# Nanobody substitutions at the surface of a plasmid stabilization system protein

The nanobody covers a surface formed mainly by an N-terminal strand and neighbouring helices of its target, a plasmid stabilization system protein from Lactobacillaceae. All structures and binding outcomes here come from computation, not measurement.

Target sequence: MYEIRYSASFQRSLEKIISDWQLKLNLSTETIKRFVSSIYQSMEDLKRYPYLATDVAAIYGFNQPTYRVVIGSSYAFFYRVNEDKNRIEIGSLFNTNQMKVSF

Starting nanobody: QWQLVESGGGLVQAGGSLRLSCTASGFTFGIFIIGWYRQTAGNEREWVAFILFGTLTIYADSVEGRFTISRDNAKNTVYLQMNSLKPEDTAVYYCAADVLLPGEDWFTTYWGQGTPVTVSS

Folding the sequences together gives this model.
């Protein structure tokens, strides 16, 4: 099984989304916990099936294979597979309506 | 260097309770995630419960409703309250923290020594 490793960009984007939800949308703590839990469940699934998703590098302008997992109806995170280190590297979390997103 | 020290493991009968503690020292950098994994012989460690950003608690499906993670910032300690224990909860429990060092783009996981928990039927 692959090891999950988090990027600083993942932490920053998750923190921003949670902050926006609390301040701008007044979403409940329970709703936020369910969202975060679904992200980590998806990461557990990636340990078994890292290549079920399609390579989206060309769509987003990345220079290496990059995959996307959709969370709920509106969010996604990027990941990459480091085969040499047997790792799944988690990139930014973003709203799927965004046109320009970095890893 | 970061140090995580666990305590509270032991032998307990099914249906019983245990409280694990994890005391952190030497932490001068940001902790993204702190919490608990467990490991049975011959298997990889599996996550149990985490605190993210110091406030958000998440649980694996197998323990939700029975286990509660909490922290005491004054003591720099994280607790795992384990209730309604089952024989399948038998494992070595590890405290873990994901830490971003200055100038790095990737978190590094620091591990405690592990504390054994045995749940007898």

Residues are numbered sequentially along each chain, not by an antibody scheme. At the start, the binder's CDR1 lies around target Y6, F10 and Q11, CDR2 rests on the helices, and CDR3 runs beside target R5 to A8. Each step makes substitutions in the working design, the best binder so far.

1. Q: How does L52F+T57K alter the predicted interaction with the target?
A: It is greatly diminished. Binder L52 originally rests on target Y40, and binder T57 hydrogen-bonds to target K33. The variant cannot be placed reliably, so its contacts are unknown and neither substitution can be blamed alone.

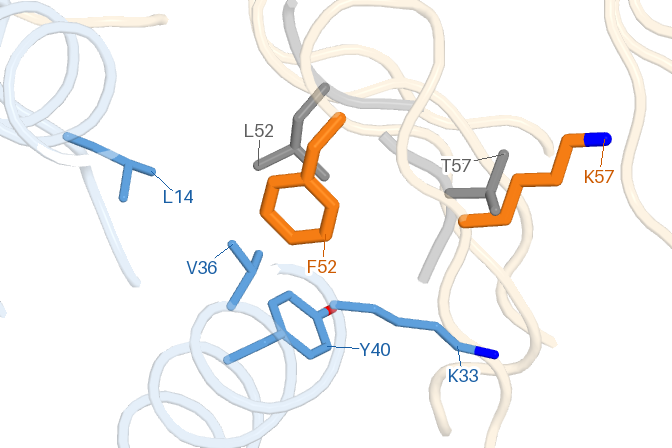
L52F+T57K near target L14, K33, V36 and Y40, with old side chains gray, new ones orange and target residues blue. Throughout, dashed lines are the polar contacts of just the one model drawn; the text counts only contacts that most of the models share.

2. Q: Is W106L predicted to bind worse than the working design?
A: No, better, and it is kept. Tryptophan touches target R5, Y6, S7 and E89, while leucine retains only S7 and E89. Binder W47 and I58 gain contacts with target S37 and K33, respectively, so the smaller residue may let the nanobody settle closer elsewhere.

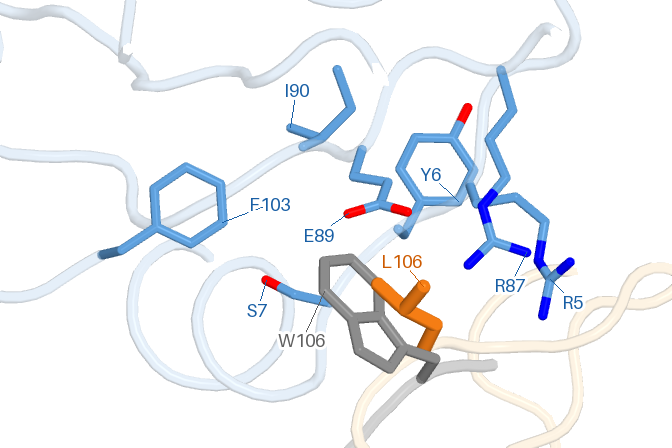
W106L beside target R5, Y6, S7 and E89.

3. Q: Does L52F+L56I+L100V strengthen predicted binding?
A: No, binding gets weaker. The nanobody adopts another pose: its residue 52 moves from target Y40 to I18 and V36, residue 56 from target I32 and K33 to F10 and Q11, and residue 100 from near target A8 to Y40 and Q41. The individual effects cannot be separated.

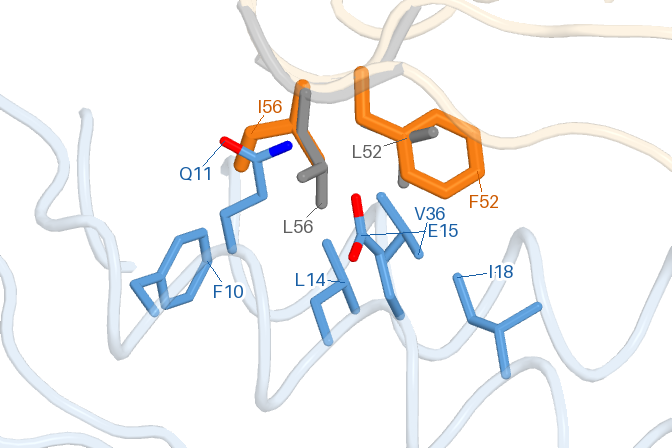
L56I and L52F with target F10, Q11, I18 and V36, the old binder overlaid on the new pose.

4. Q: What does F32W do to the modelled interaction?
A: It diminishes it sharply. Both rings contact target Y6, F10 and Q11, but tryptophan misses L14, and the contacts gained in step 2 disappear. The larger ring may disturb the fit in this background.

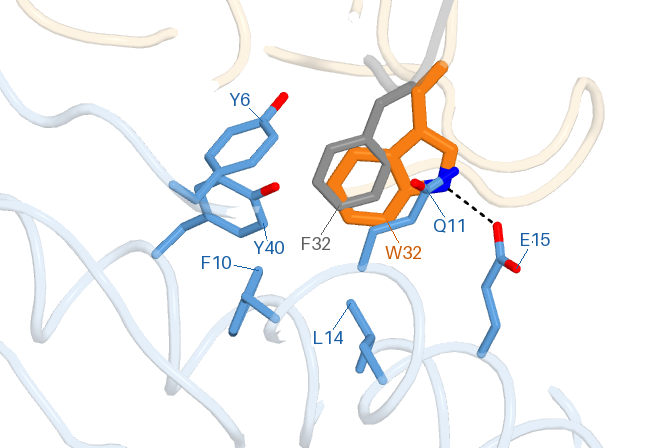
F32W among target Y6, F10, Q11 and L14.

5. Q: Is F107A expected to bind worse than the working design?
A: Yes, far worse. Binder F107 makes backbone hydrogen bonds with target R5 and Y6 and lies against Y6, S7 and Q11. Alanine merely grazes target S37 in a different pose, suggesting that the ring helps hold CDR3 along the strand.

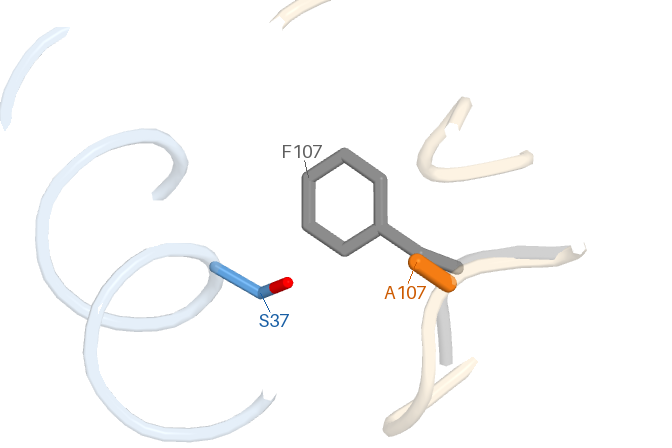
F107A near target S37, the old binder overlaid on the new pose.

6. Q: Does L56I+Y59L+F107R strengthen computed binding?
A: No, it weakens it. In a changed pose, binder residue 107 leaves the strand and forms a salt bridge with target E30, close to the like charge of K33. Binder residue 56 trades target I32 and K33 for F10 and Q11, while residue 59 brushes target Q22 instead of S37. The new charge pair apparently cannot replace what is lost.

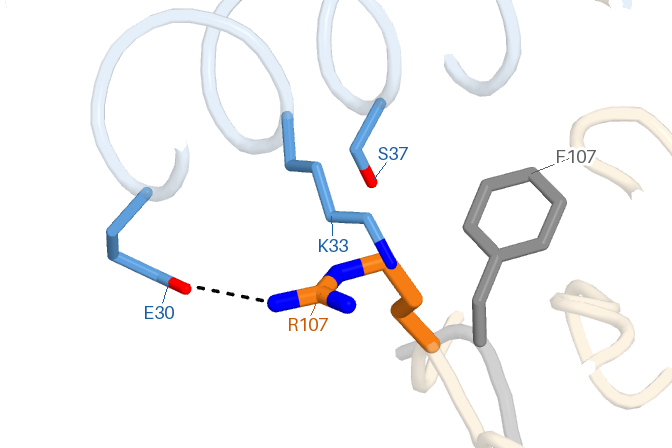
F107R with target E30, K33 and S37, the old binder overlaid on the new pose.

7. Q: How does F53R+F107W affect the predicted interaction?
A: It is much diminished. Beforehand, binder F53 covers target L14 and E15, and binder F107 pairs with the strand. No dependable pose emerges afterwards, so contacts cannot show what goes wrong.

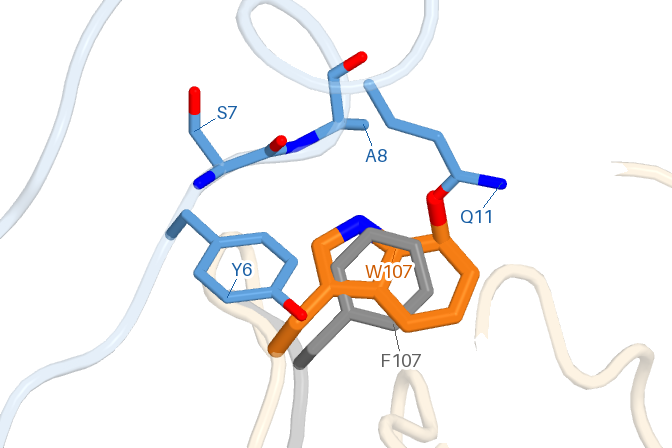
F107W near target Y6, S7, A8 and Q11.

8. Q: Is T57E+D98E worse at binding in the prediction?
A: No, it is better, and both substitutions carry forward. Binder residue 57 still hydrogen-bonds to target K33, now through backbone, and residue 98 stays on target Y6. Binder L52 exchanges target Y40 for L14 and V36. A negative charge near the lysine plausibly helps, but neither substitution is tested alone.

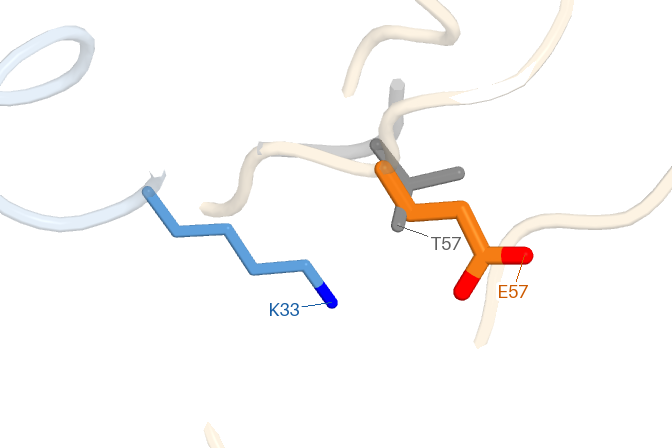
T57E beside target K33.

9. Q: Does I33N strengthen modelled binding?
A: No, binding weakens. Isoleucine leans on target Y40, whereas asparagine hydrogen-bonds to target Y6 and Q11. Meanwhile, binder F32 loses target Y6, F10 and Q11, so the polar bonds seem to come at the cost of neighbouring packing.

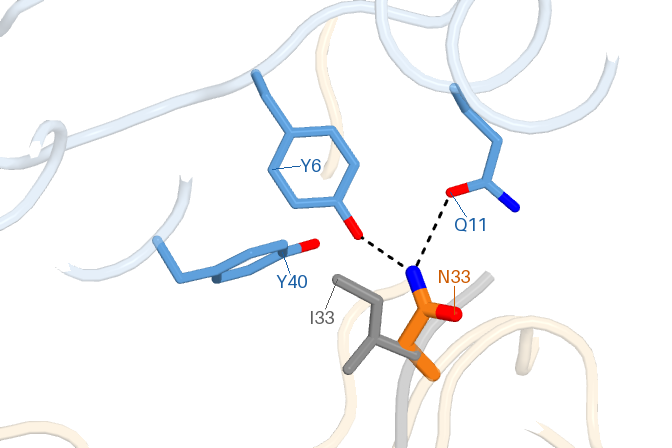
I33N with target Y6, Q11 and Y40.

10. Q: How does L52F+I58V change the computed interaction?
A: It is diminished. Both positions keep target V36, but binder residue 52 loses target L14 and residue 58 loses target S37. The hydrogen bond from binder E57 to target K33 also goes, suggesting a looser CDR2 fit.

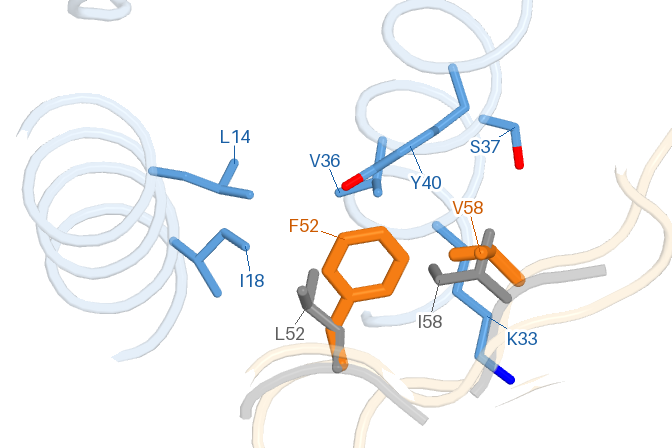
I58V and L52F near target L14, K33, V36 and S37.

11. Q: Is L56V predicted to bind worse than the working design?
A: Yes, much worse. Leucine lies against target K33, while valine only skims target I32. The pose shifts, separating binder I33 from target Y40 and breaking binder E57's bond to target K33. Valine may be too short, or branch too near the backbone, to fit here.

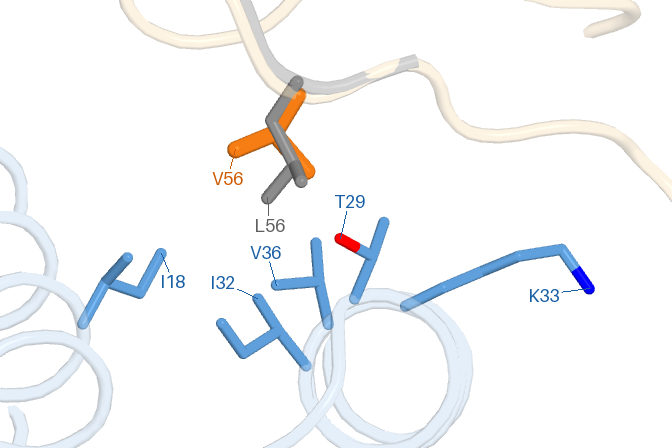
L56V beside target I32, K33 and V36.

12. Q: Does F107P strengthen predicted binding?
A: No, binding gets far weaker. Binder residue 107 abandons target R5, Y6, S7 and Q11 for K33 and S37 in another pose. Proline lacks both the aromatic ring and a backbone NH, which probably undermines strand pairing.

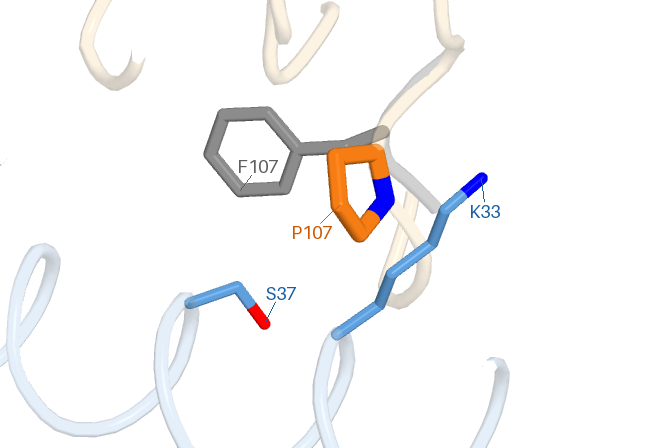
F107P with target K33 and S37, the old binder overlaid on the new pose.

13. Q: What does L100M do to the modelled interaction?
A: It diminishes it. Methionine sits against target A8, which leucine hardly reaches, but binder D105 loses its backbone hydrogen bond to that residue, and binder W47 loses target E44. The longer side chain may displace the loop.

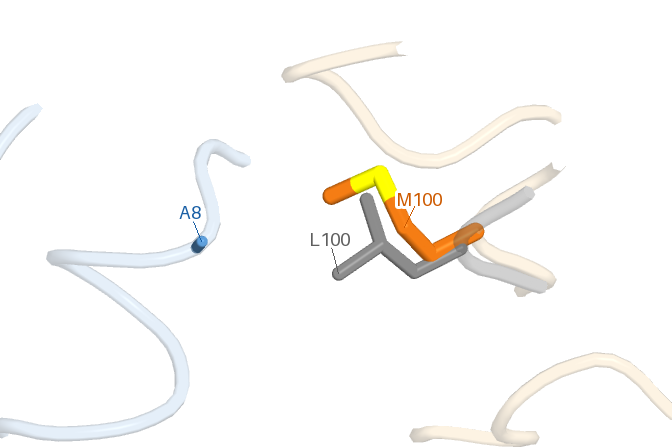
L100M beside target A8.

14. Q: Is F32W+I58V+T109R expected to bind worse than the working design?
A: No, better, and all three are kept. Binder T109 has no stable contact, whereas arginine forms a salt bridge with target E3 and a hydrogen bond to the target I4 backbone. Binder residue 32 keeps target Y6, F10 and Q11; residue 58 keeps target V36 and S37 but loses K33. Arginine may offset the F32W penalty seen in step 4, though the background differs and no substitution is isolated here.

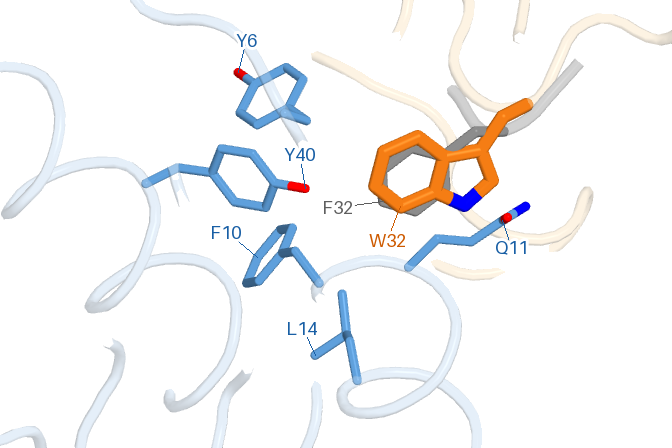
F32W with target Y6, F10, Q11, L14 and Y40.

15. Q: Does E57D+E98F+L106M strengthen computed binding?
A: No, it gets weaker. Either acid at binder position 57 forms a salt bridge with target K33, and residue 98 remains on target Y6. Methionine adds target R5 and Y6 to S7 and E89, echoing the original tryptophan, while binder R109 loses its bond to target I4. Crowding along the strand is one possible cause.

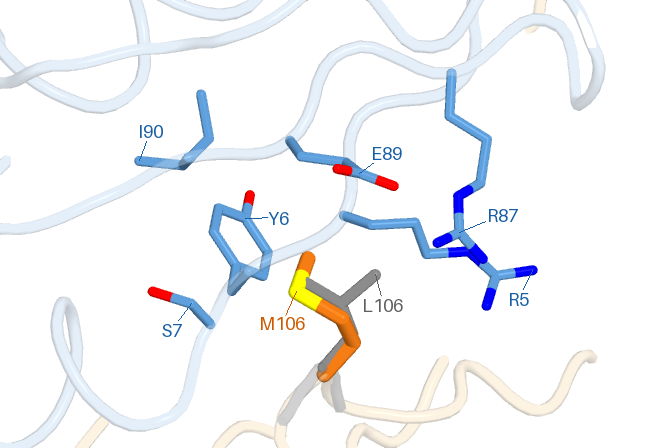
L106M beside target R5, Y6, S7 and E89.

16. Q: How does R109F alter the predicted interaction?
A: It is greatly diminished. Phenylalanine touches target Y6 but cannot reproduce arginine's bonds to target E3 and I4. This single change suggests that those polar links matter.

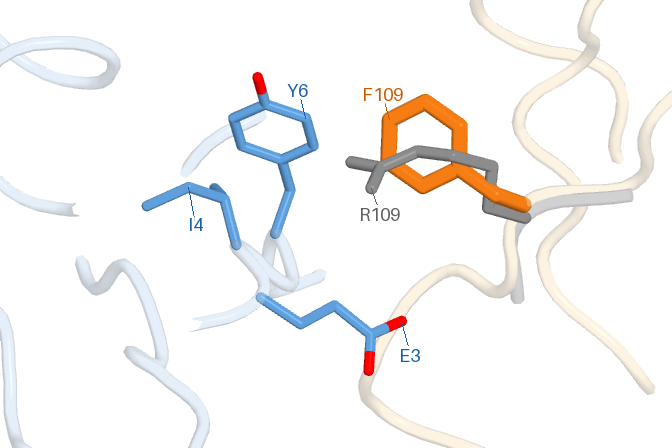
R109F with target E3, I4 and Y6.

17. Q: Is F107W modelled as binding worse than the working design?
A: Yes, far worse. Tryptophan preserves the backbone pairing with target Y6 and the packing against Y6, S7 and Q11, but loses the hydrogen bond to target R5. That small difference does not fully explain so large a drop.

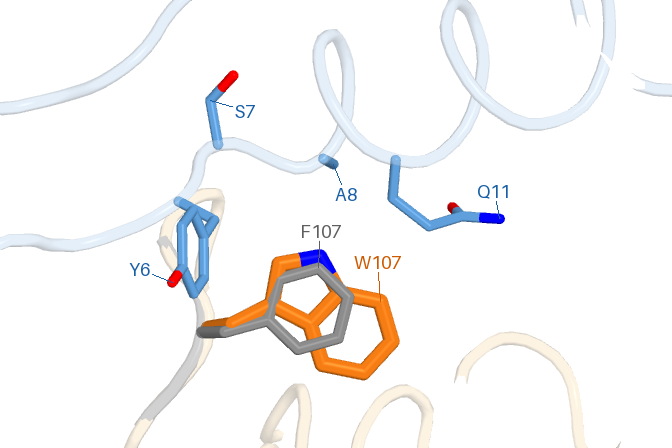
F107W among target Y6, S7, A8 and Q11.

18. Q: Does L52I strengthen predicted binding?
A: Yes, it does, and it is kept. Both isomers touch target Y40. The gains lie elsewhere: binder I33 regains target Y40, binder R45 makes a backbone hydrogen bond to target K47, and binder W47 reaches target Q41. The altered branching may seat the framework better on the helix.

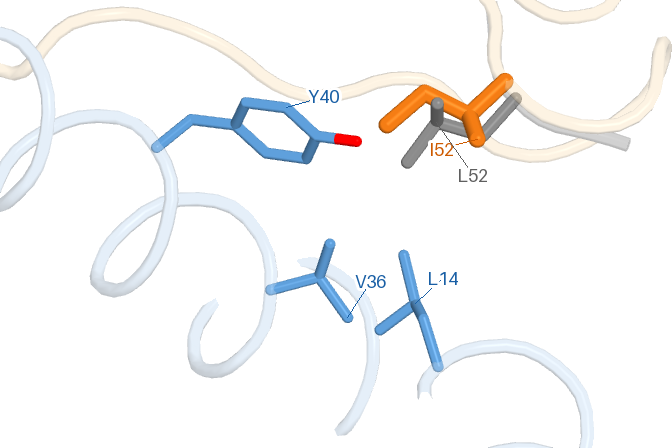
L52I near target L14, V36 and Y40.

The best design carries F32W+L52I+T57E+I58V+D98E+W106L+T109R. It is predicted to bind far better than the start, with a confidently modelled interface.

Final nanobody: QWQLVESGGGLVQAGGSLRLSCTASGFTFGIWIIGWYRQTAGNEREWVAFIIFGTLEVYADSVEGRFTISRDNAKNTVYLQMNSLKPEDTAVYYCAAEVLLPGEDLFTRYWGQGTPVTVSS

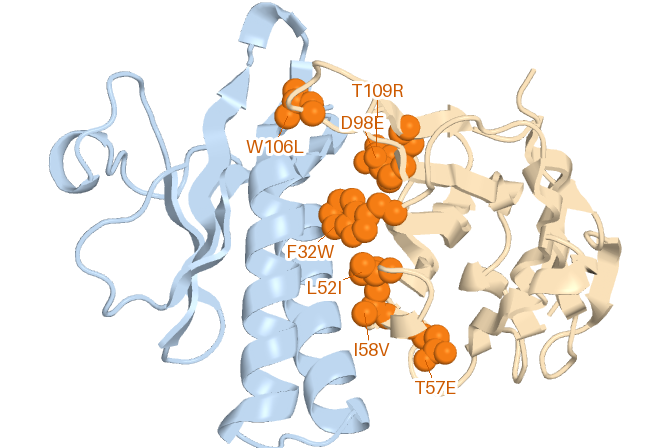
The final complex, with the target pale blue, the binder pale orange and side chains that differ from the start as orange spheres.

Along the target's strand, the predictions favor a CDR3 held by backbone hydrogen bonds, with phenylalanine at binder position 107 against target Y6, S7 and Q11. They also favor arginine at 109, reaching target E3 and I4, and leucine over tryptophan at 106. An aromatic binder residue 32 covers target Y6, F10 and Q11, although tryptophan succeeds only in combination.

On the helices, they favor aliphatic binder side chains: isoleucines at 33 and 52 against target Y40, leucine at 56 beside target I32 and K33, and valine or isoleucine at 58 over target V36 and S37. Binder E57 pairs with target K33, while the rings of binder W47 and F53 extend the covered surface.

The predictions argue against replacing binder F107 or R109 with the alternatives tried, shortening L56, making I33 polar or lengthening L100. Phenylalanine at 52 appears only in losing combinations. An added local contact is best avoided when it costs existing backbone bonds or neighbouring packing.